A phenylalanine on one strand of the target, an N-acetyltransferase family protein, lay at the centre of this site, with both helices of a 65-residue minibinder resting on it. The structures were computed, and every effect on binding described here came from a calculation, with nothing measured in the laboratory.

Target sequence: MTQGSVFIAENNGVVVGFANGGRERSGKYKSFDGELYSIYLLDEYQGMGFGKQLFMAVVEELKRLQFNSFLVLVLKDNQARSFYESMGARHVDSIEVDIAGKKLTELVYGWEHINGHI

Starting binder: MRIRELTGEEIVALAKEIYSGNYDDRKVPLQSRPSRETRLAVAIDILRQAYPDSTDDELEAKLLN

Structure prediction before any mutation:
């Protein structure tokens, strides 16, 4: 029995970040089996490789679930876009969302092949 | 520093911390949604990994208790 997993980054026993992922939730993207749901890292720990380590933990979990592709949703203005691009993501789609009465553009980035090459 | 997988009890504790608003604004969200609504959505997503068959209402109740 396999459960989805949540991963944390710890520094000296303190949680400094977390990430999770699983099956793609919308059903709209047939080319993508999985999804990175969340990845967070405290500002002072960015640029030190911790984000990549959290990301790779989720990728390994997606591989264990036998997924070979996944996507992530990110707001257009979120700085994380450059992180996903540096990890090899392709822009797949753009959608408009309404969050608290504000119209925002959400980008879909994807990885079509996660055969250990990410 | 290390990366590790959480247990079911730890997942619930993390979800509650995310939802409670104890997060510092210094965190850089890699989420599609801003601030308060993002915390609820992330907490629910995290809880669903421990309780995949629960309804959204049941998951939200866990955050309030």
């Amino acid at each position: 029995m396999t459960q989805g997993s949540v991963f944390i980054a710890e520094n000296n026993g303190v949680v400094v970040g977390f990430a999770n992922g699983g099956r793609e939730r919308s059903g709209k993207y047939k080319s993508f089996d999985g999804e990175l749901y969340s990845i967070y890292l405290l500002d002072e720990y960015q640029g030190m490789g911790f984000g990549k380590q959290l990301f790779m933990a989720v990728v390994e979990e997606l591989k264990r679930l036998q997924f070979n592709s996944f996507l992530v949703l990110v707001l257009k203005d979120n700085q994380a876009r450059s992180f996903y691009e540096s990890m090899g993501a392709r822009h797949v789609d753009s959608i408009e969302v309404d969050i608290a009465g504000k119209k925002l553009t959400e980008l879909v980035y994807g990885w079509e092949h996660i055969n250990g090459h990410i | 520093m290390r990366i590790r997988e959480l247990t079911g009890e730890e997942i619930v504790a993390l979800a509650k911390e995310i939802y409670s608003g104890n997060y510092d604004d210094r965190k850089v969200p890699l989420q599609s949604r801003p601030s308060r609504e993002t915390r609820l959505a992330v907490a629910i997503d995290i809880l669903r990994q421990a309780y995949p068959d629960s309804t959204d209402d049941e998951l939200e109740a866990k955050l309030l208790n």

That phenylalanine, target F18, met binder L14, I18, Y23, V42 and I46. The binder's opening strand paired with the target strand running from V6 to E10, and a long binder loop reached toward target Y40 and N78. Each step below changed the template, meaning the best binder so far, and was judged against it.

The first step changed L to W at position 6, P to L at position 29, Q to L at position 31 and V to H at position 42, and was predicted to be very harmful. The binder could no longer be placed reliably. Its L6 had rested on target V6 and I8, and its V42 on target F18, so bulkier or more polar replacements may have fitted badly, though no single change could be blamed.

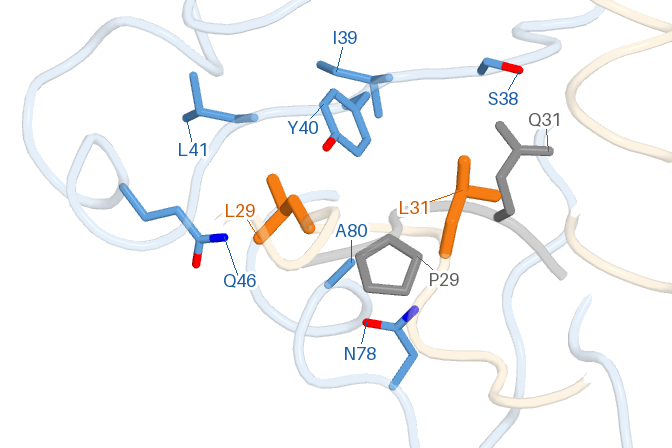
Q to L at position 31 and P to L at position 29 near target Y40 and N78, with old side chains gray, new ones orange and target residues blue. Dashes in these pictures mark polar contacts in a single prediction; the text follows the consensus of the predictions, so the two can differ.

Changing R to M at position 26 was predicted to be helpful. The arginine had formed a salt bridge with target E44, whereas methionine lay against target V15, V16, G17, F18, Y40, L41 and L42. A flexible, uncharged side chain probably suited this largely hydrophobic patch. Binder K27 also gained a backbone hydrogen bond to target L41, and this design became the template.

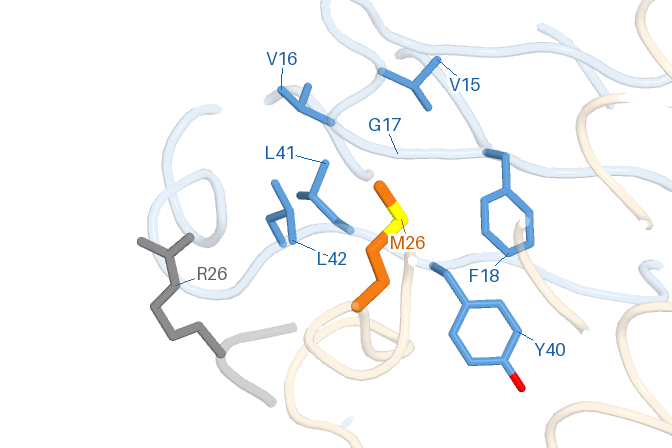
R to M at position 26 among target V15, F18, Y40 and L42, with the old binder laid onto the new pose.

Next came Q to F at position 31, predicted to be harmless but no improvement. The glutamine had only grazed target Y40 and N78. The new ring settled against Y40, but binder V28 lost touch with target I39 and Y40, so gain and loss may have cancelled. The template stayed as it was.

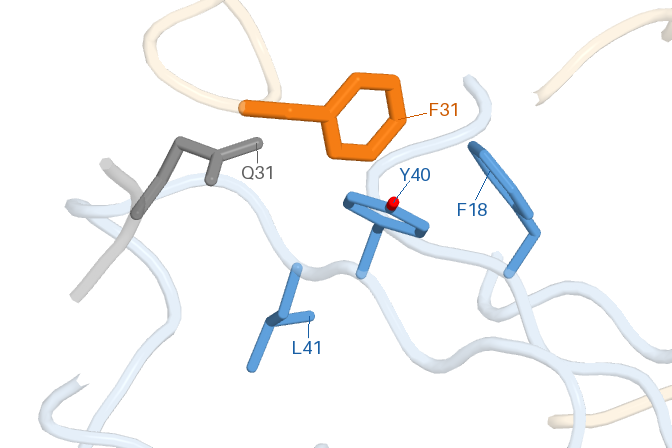
Q to F at position 31 near target F18, Y40 and L41, with the old binder overlaid on the new pose.

Together, L to G at position 30 and D to S at position 45 were predicted to be very helpful. Glycine gave up most of the leucine's contact with target Q79. Serine traded the aspartate's salt bridge with target R25 for an added hydrogen bond to target N20. A freer loop or a better polar fit could explain the gain, but the two were never separated. Both entered the template.

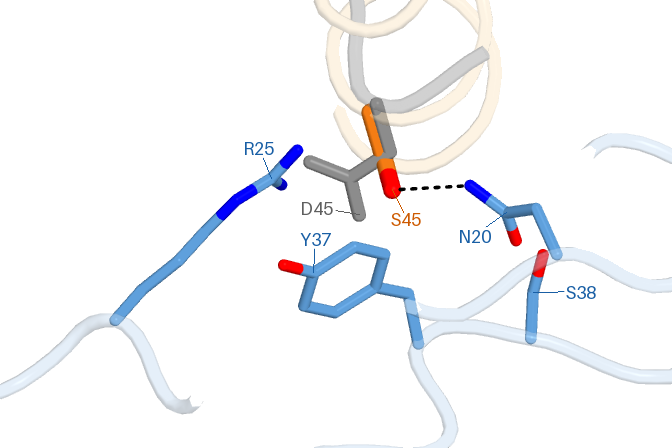
D to S at position 45 beside target N20, R25 and Y37.

Pairing R to E at position 2 with P to L at position 29 was predicted to be harmful. Glutamate kept the backbone bond to target E10 but lost the salt bridge. Leucine retained the proline's contact with target F83 and added I39, while binder V28 left target A80. The losses may have outweighed the new packing, and the pair was dropped.

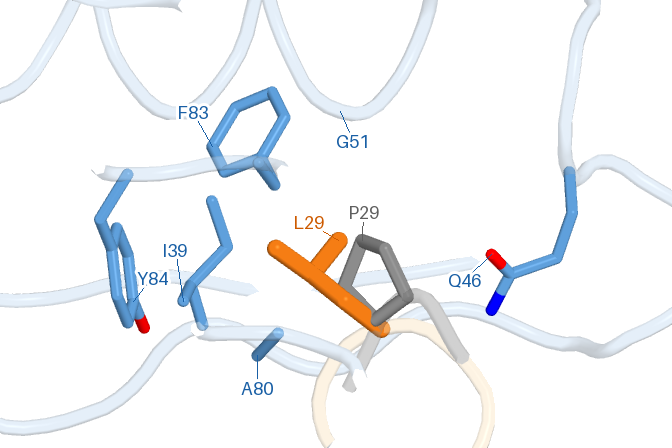
P to L at position 29 near target I39, A80 and F83.

A related step, R to H at position 2 with P to M at position 29, was also predicted to be harmful. Histidine replaced the salt bridge to target E10 with a hydrogen bond, and methionine reached target I39, G51 and A80 as well as F83. Binder V28 again left target A80. Broader contact was not enough, and neither change was kept.

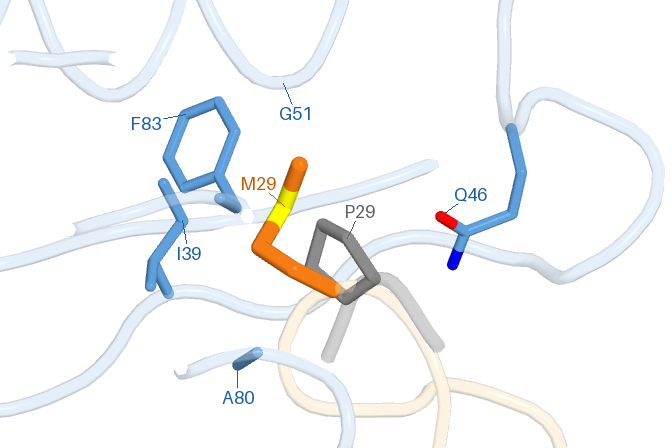
P to M at position 29 among target I39, G51, A80 and F83.

The combination of L to I at position 14 and P to V at position 34 was predicted to be very harmful. Isoleucine still touched target F18, and valine met target Y40 where proline had no lasting partner, so the contacts did not explain the result. Branching near the helix backbone or the loss of proline's rigidity might have unsettled the binder. The template stood.

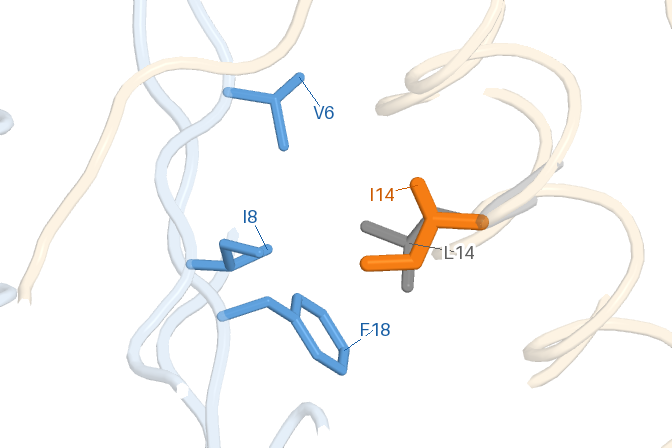
L to I at position 14 near target V6, I8 and F18.

Changing E to G at position 5 and K to N at position 27 was predicted to be harmful. Glycine lost most of the packing against target F7, and glycine generally makes a poor strand residue. Asparagine held the backbone bond to target L41 but reduced the salt bridge with target D43 to a hydrogen bond. Either loss could have mattered, and both changes were discarded.

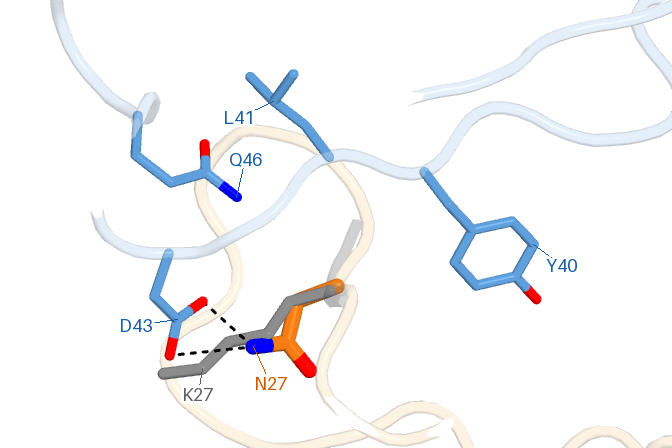
K to N at position 27 beside target L41, D43 and Q46.

With M to V at position 26 and S to Y at position 45, the predicted effect was very harmful. No dependable model of the complex emerged. Valine may have been too short to span the methionine's patch, and tyrosine too large for the serine's place beside target N20. The template kept its methionine and serine.

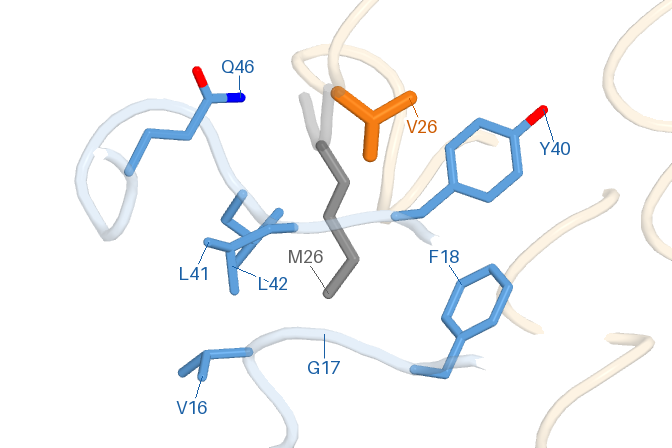
M to V at position 26 near target V16, F18, Y40 and L42.

The following step combined V to G at position 28, P to L at position 29, S to P at position 32 and Q to N at position 49, and was predicted to be helpful. Binder G28 exchanged the valine's packing for a backbone hydrogen bond to target N78. The backbone of binder L29 bonded to target I39 and Y84, and that of binder G30 to target L75 and N78. Binder P32 met target L75 and I99, where serine had no steady contact, while binder N49 kept the glutamine's bonds to target N20 and G21.

The loop appeared to have reseated as a unit, which might explain why the same leucine had featured in poorer designs before. All four changes were carried into the template.

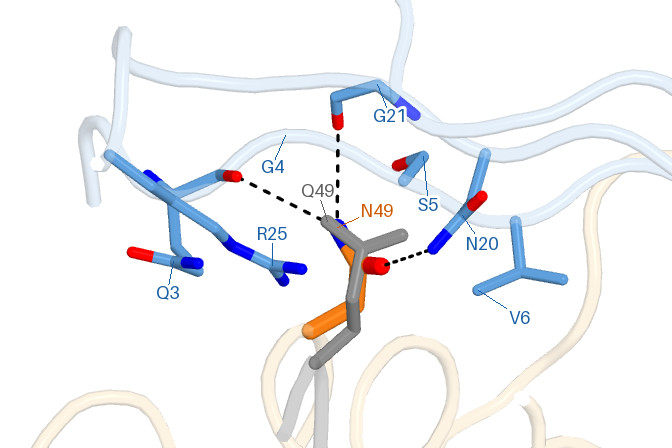
Q to N at position 49 near target S5, V6, N20 and G21.

On this template, E to K at position 5 with T to V at position 38 was predicted to be harmless, without benefit. Lysine turned a close approach of like charges into a salt bridge with target E61, but sat near target R64. Binder position 38 only brushed the target either way, and binder G28 lost its bond to target N78. Neither change was adopted.

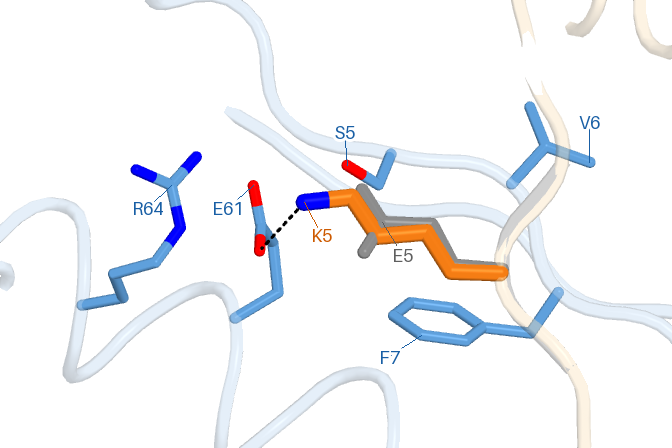
E to K at position 5 near target F7, E61 and R64.

Changing R to H at position 2, R to Q at position 4, Y to N at position 23 and N to Q at position 49 was predicted to be very harmful. Both salt bridges to target E10 vanished, binder positions 23 and 26 lost target V15, and the loop lost backbone bonds to target I39 and N78. Glutamine at 49 still bonded to target N20 and G21. The damage may have been cumulative, and the template was retained.

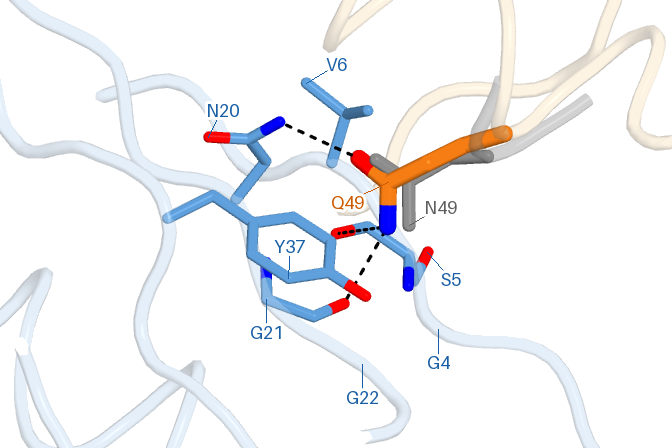
N to Q at position 49 among target S5, N20, G21 and Y37.

Taken alone, E to K at position 5 was predicted to be harmless, leaving the template in place. Both side chains packed against target S5 and F7. Attraction to target E61 was plausibly offset by repulsion from target R64, so that neither charge had the advantage.

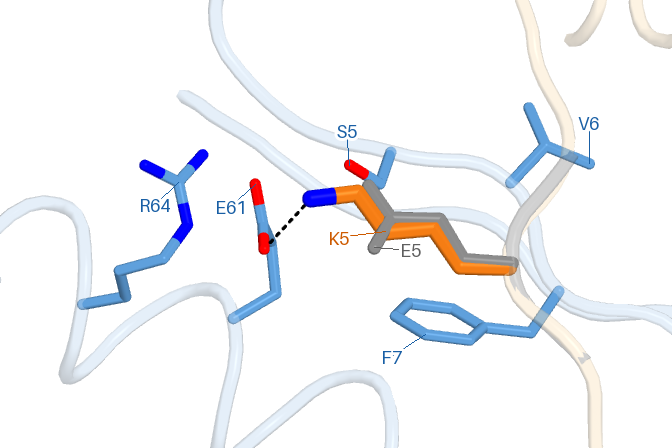
E to K at position 5 beside target S5, F7, E61 and R64.

Combining R to E at position 2 with E to K at position 5 was likewise predicted to be harmless, and was not carried forward. Lysine behaved as before. Glutamate put a like charge where the salt bridge to target E10 had been, yet the backbone pairing survived. That bridge therefore seemed dispensable here, a reason not to blame position 2 alone for the earlier setbacks.

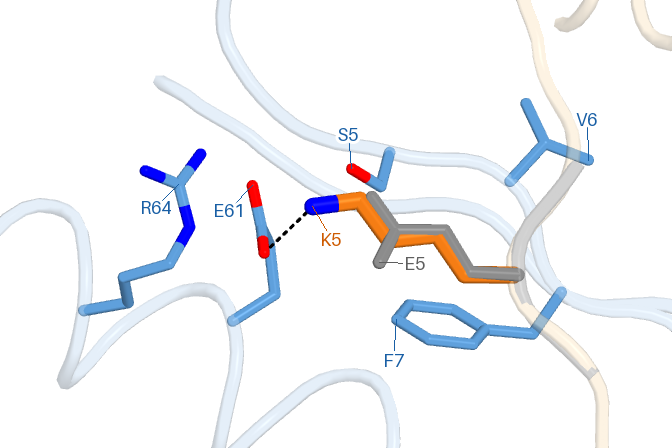
E to K at position 5 with target V6, F7, E61 and R64.

A harmful effect was predicted for P to E at position 32 with T to V at position 38. Glutamate lost the proline's packing on target L75 and I99, and the loop's backbone bonds to target I39, Y40, N78 and Y84 disappeared. Since valine at 38 had been tolerated earlier, losing the proline was the likelier cause. The pair was set aside.

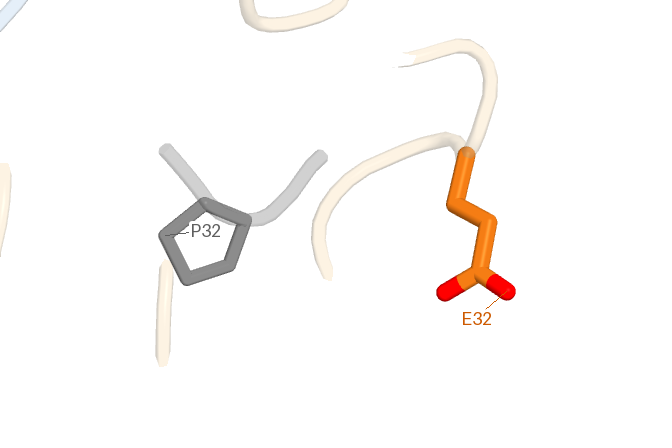
P to E at position 32, with the old binder laid onto the new pose and no target residue near enough to draw.

The change of A to K at position 41 was predicted to be harmless. Neither side chain made lasting contact with the target, which probably explained the indifference. The alanine stayed.

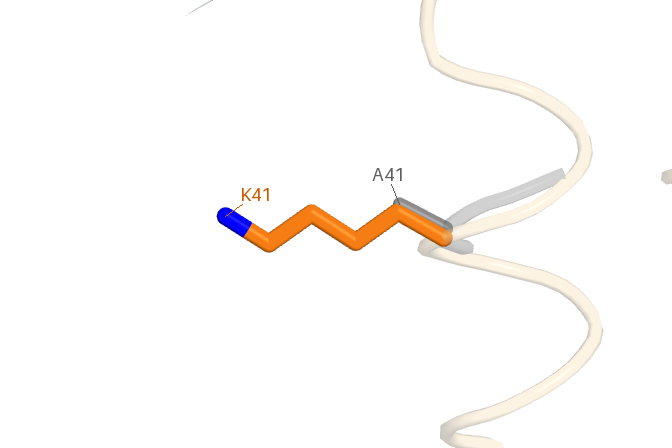
A to K at position 41, with no target residue close enough to show.

For R to W at position 48, the predicted effect was again harmless. Tryptophan removed a like charge beside target R25 and packed on R25 and Y37. However, binder V42 lost target F18, and binder S45 lost hydrogen bonds to target N20 and R25. The exchange seemed roughly even, and the template was unchanged.

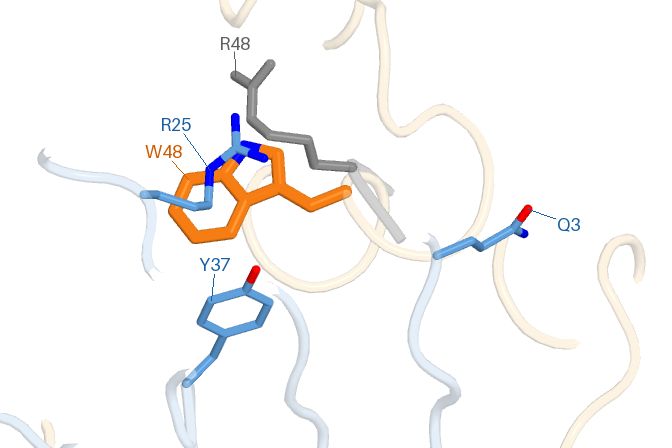
R to W at position 48 near target Q3, R25 and Y37.

Making both P to A at position 32 and N to A at position 49 was predicted to be very harmful. Binder A32 kept a backbone bond to target Y40 but no longer reached L75 or I99, and binder A49 could not make the asparagine's hydrogen bonds to target N20 and G21. Two anchors had probably loosened at once, and neither alanine was kept.

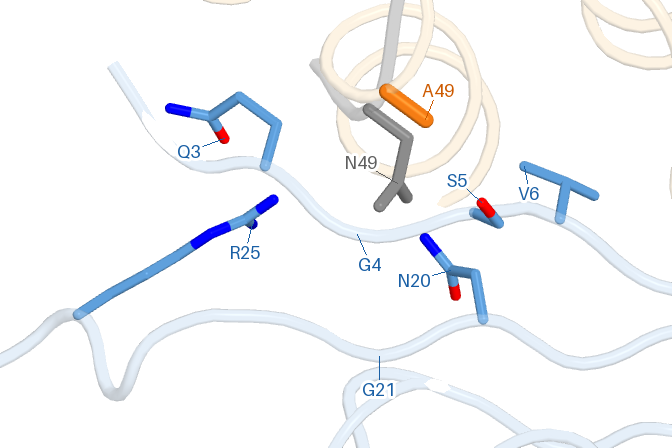
N to A at position 49 near target S5, V6, N20 and G21.

Changing G to A at position 30 and E to H at position 37 was predicted to be harmful. Histidine touched target A100 as glutamate had. Alanine gained target V74 but lost the bond to target N78, while binder L29 left target F83 and binder Q31 lost its bonds to the target backbone at I39 and L73. Even a methyl group may have displaced the loop, and the template was retained.

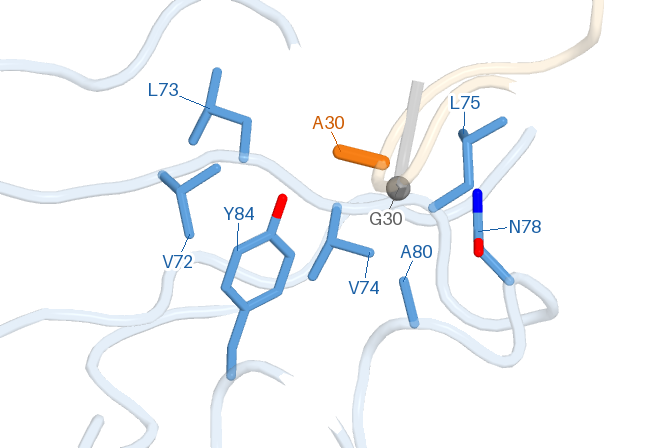
G to A at position 30 among target V74, L75 and N78.

The best design overall thus carried M26, G28, L29, G30, P32, S45 and N49. Its interface was modelled with confidence, and it was predicted to bind far better than the starting binder.

Final binder: MRIRELTGEEIVALAKEIYSGNYDDMKGLGQPRPSRETRLAVAISILRNAYPDSTDDELEAKLLN

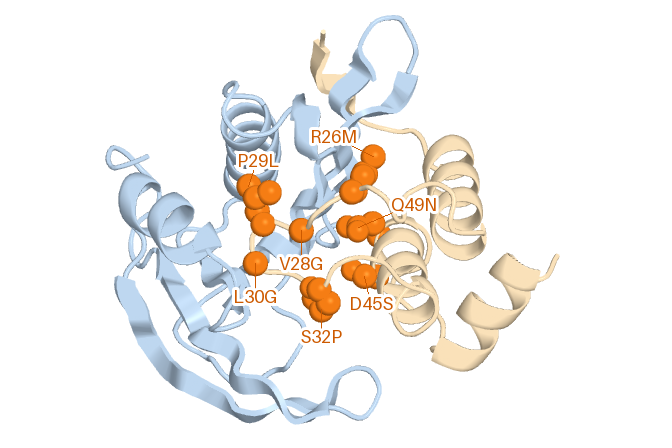
The whole final complex, with the target pale blue, the binder pale orange and side chains that differ from the start as orange spheres.

The predictions favored a binder whose positions 2, 4 and 6 paired through the backbone with the target strand, and whose hydrophobic residues at 14, 18, 42 and 46 covered target F18. They favored a long nonpolar side chain at binder position 26, the only gain traced to a single change, next to a lysine facing target D43. The preferred loop had glycines at 28 and 30, leucine at 29 and proline at 32, apparently letting its backbone bond to the target, and compact polar residues at binder 45 and 49 engaged target N20.

Binder position 5 accepted either charge, and 41 and 48 tolerated the changes tried. The things to avoid, all seen only in combinations, were shortening 26, enlarging 30 or 45, replacing the proline at 32, removing the polar group at 49, and introducing branched side chains at 14 and 34.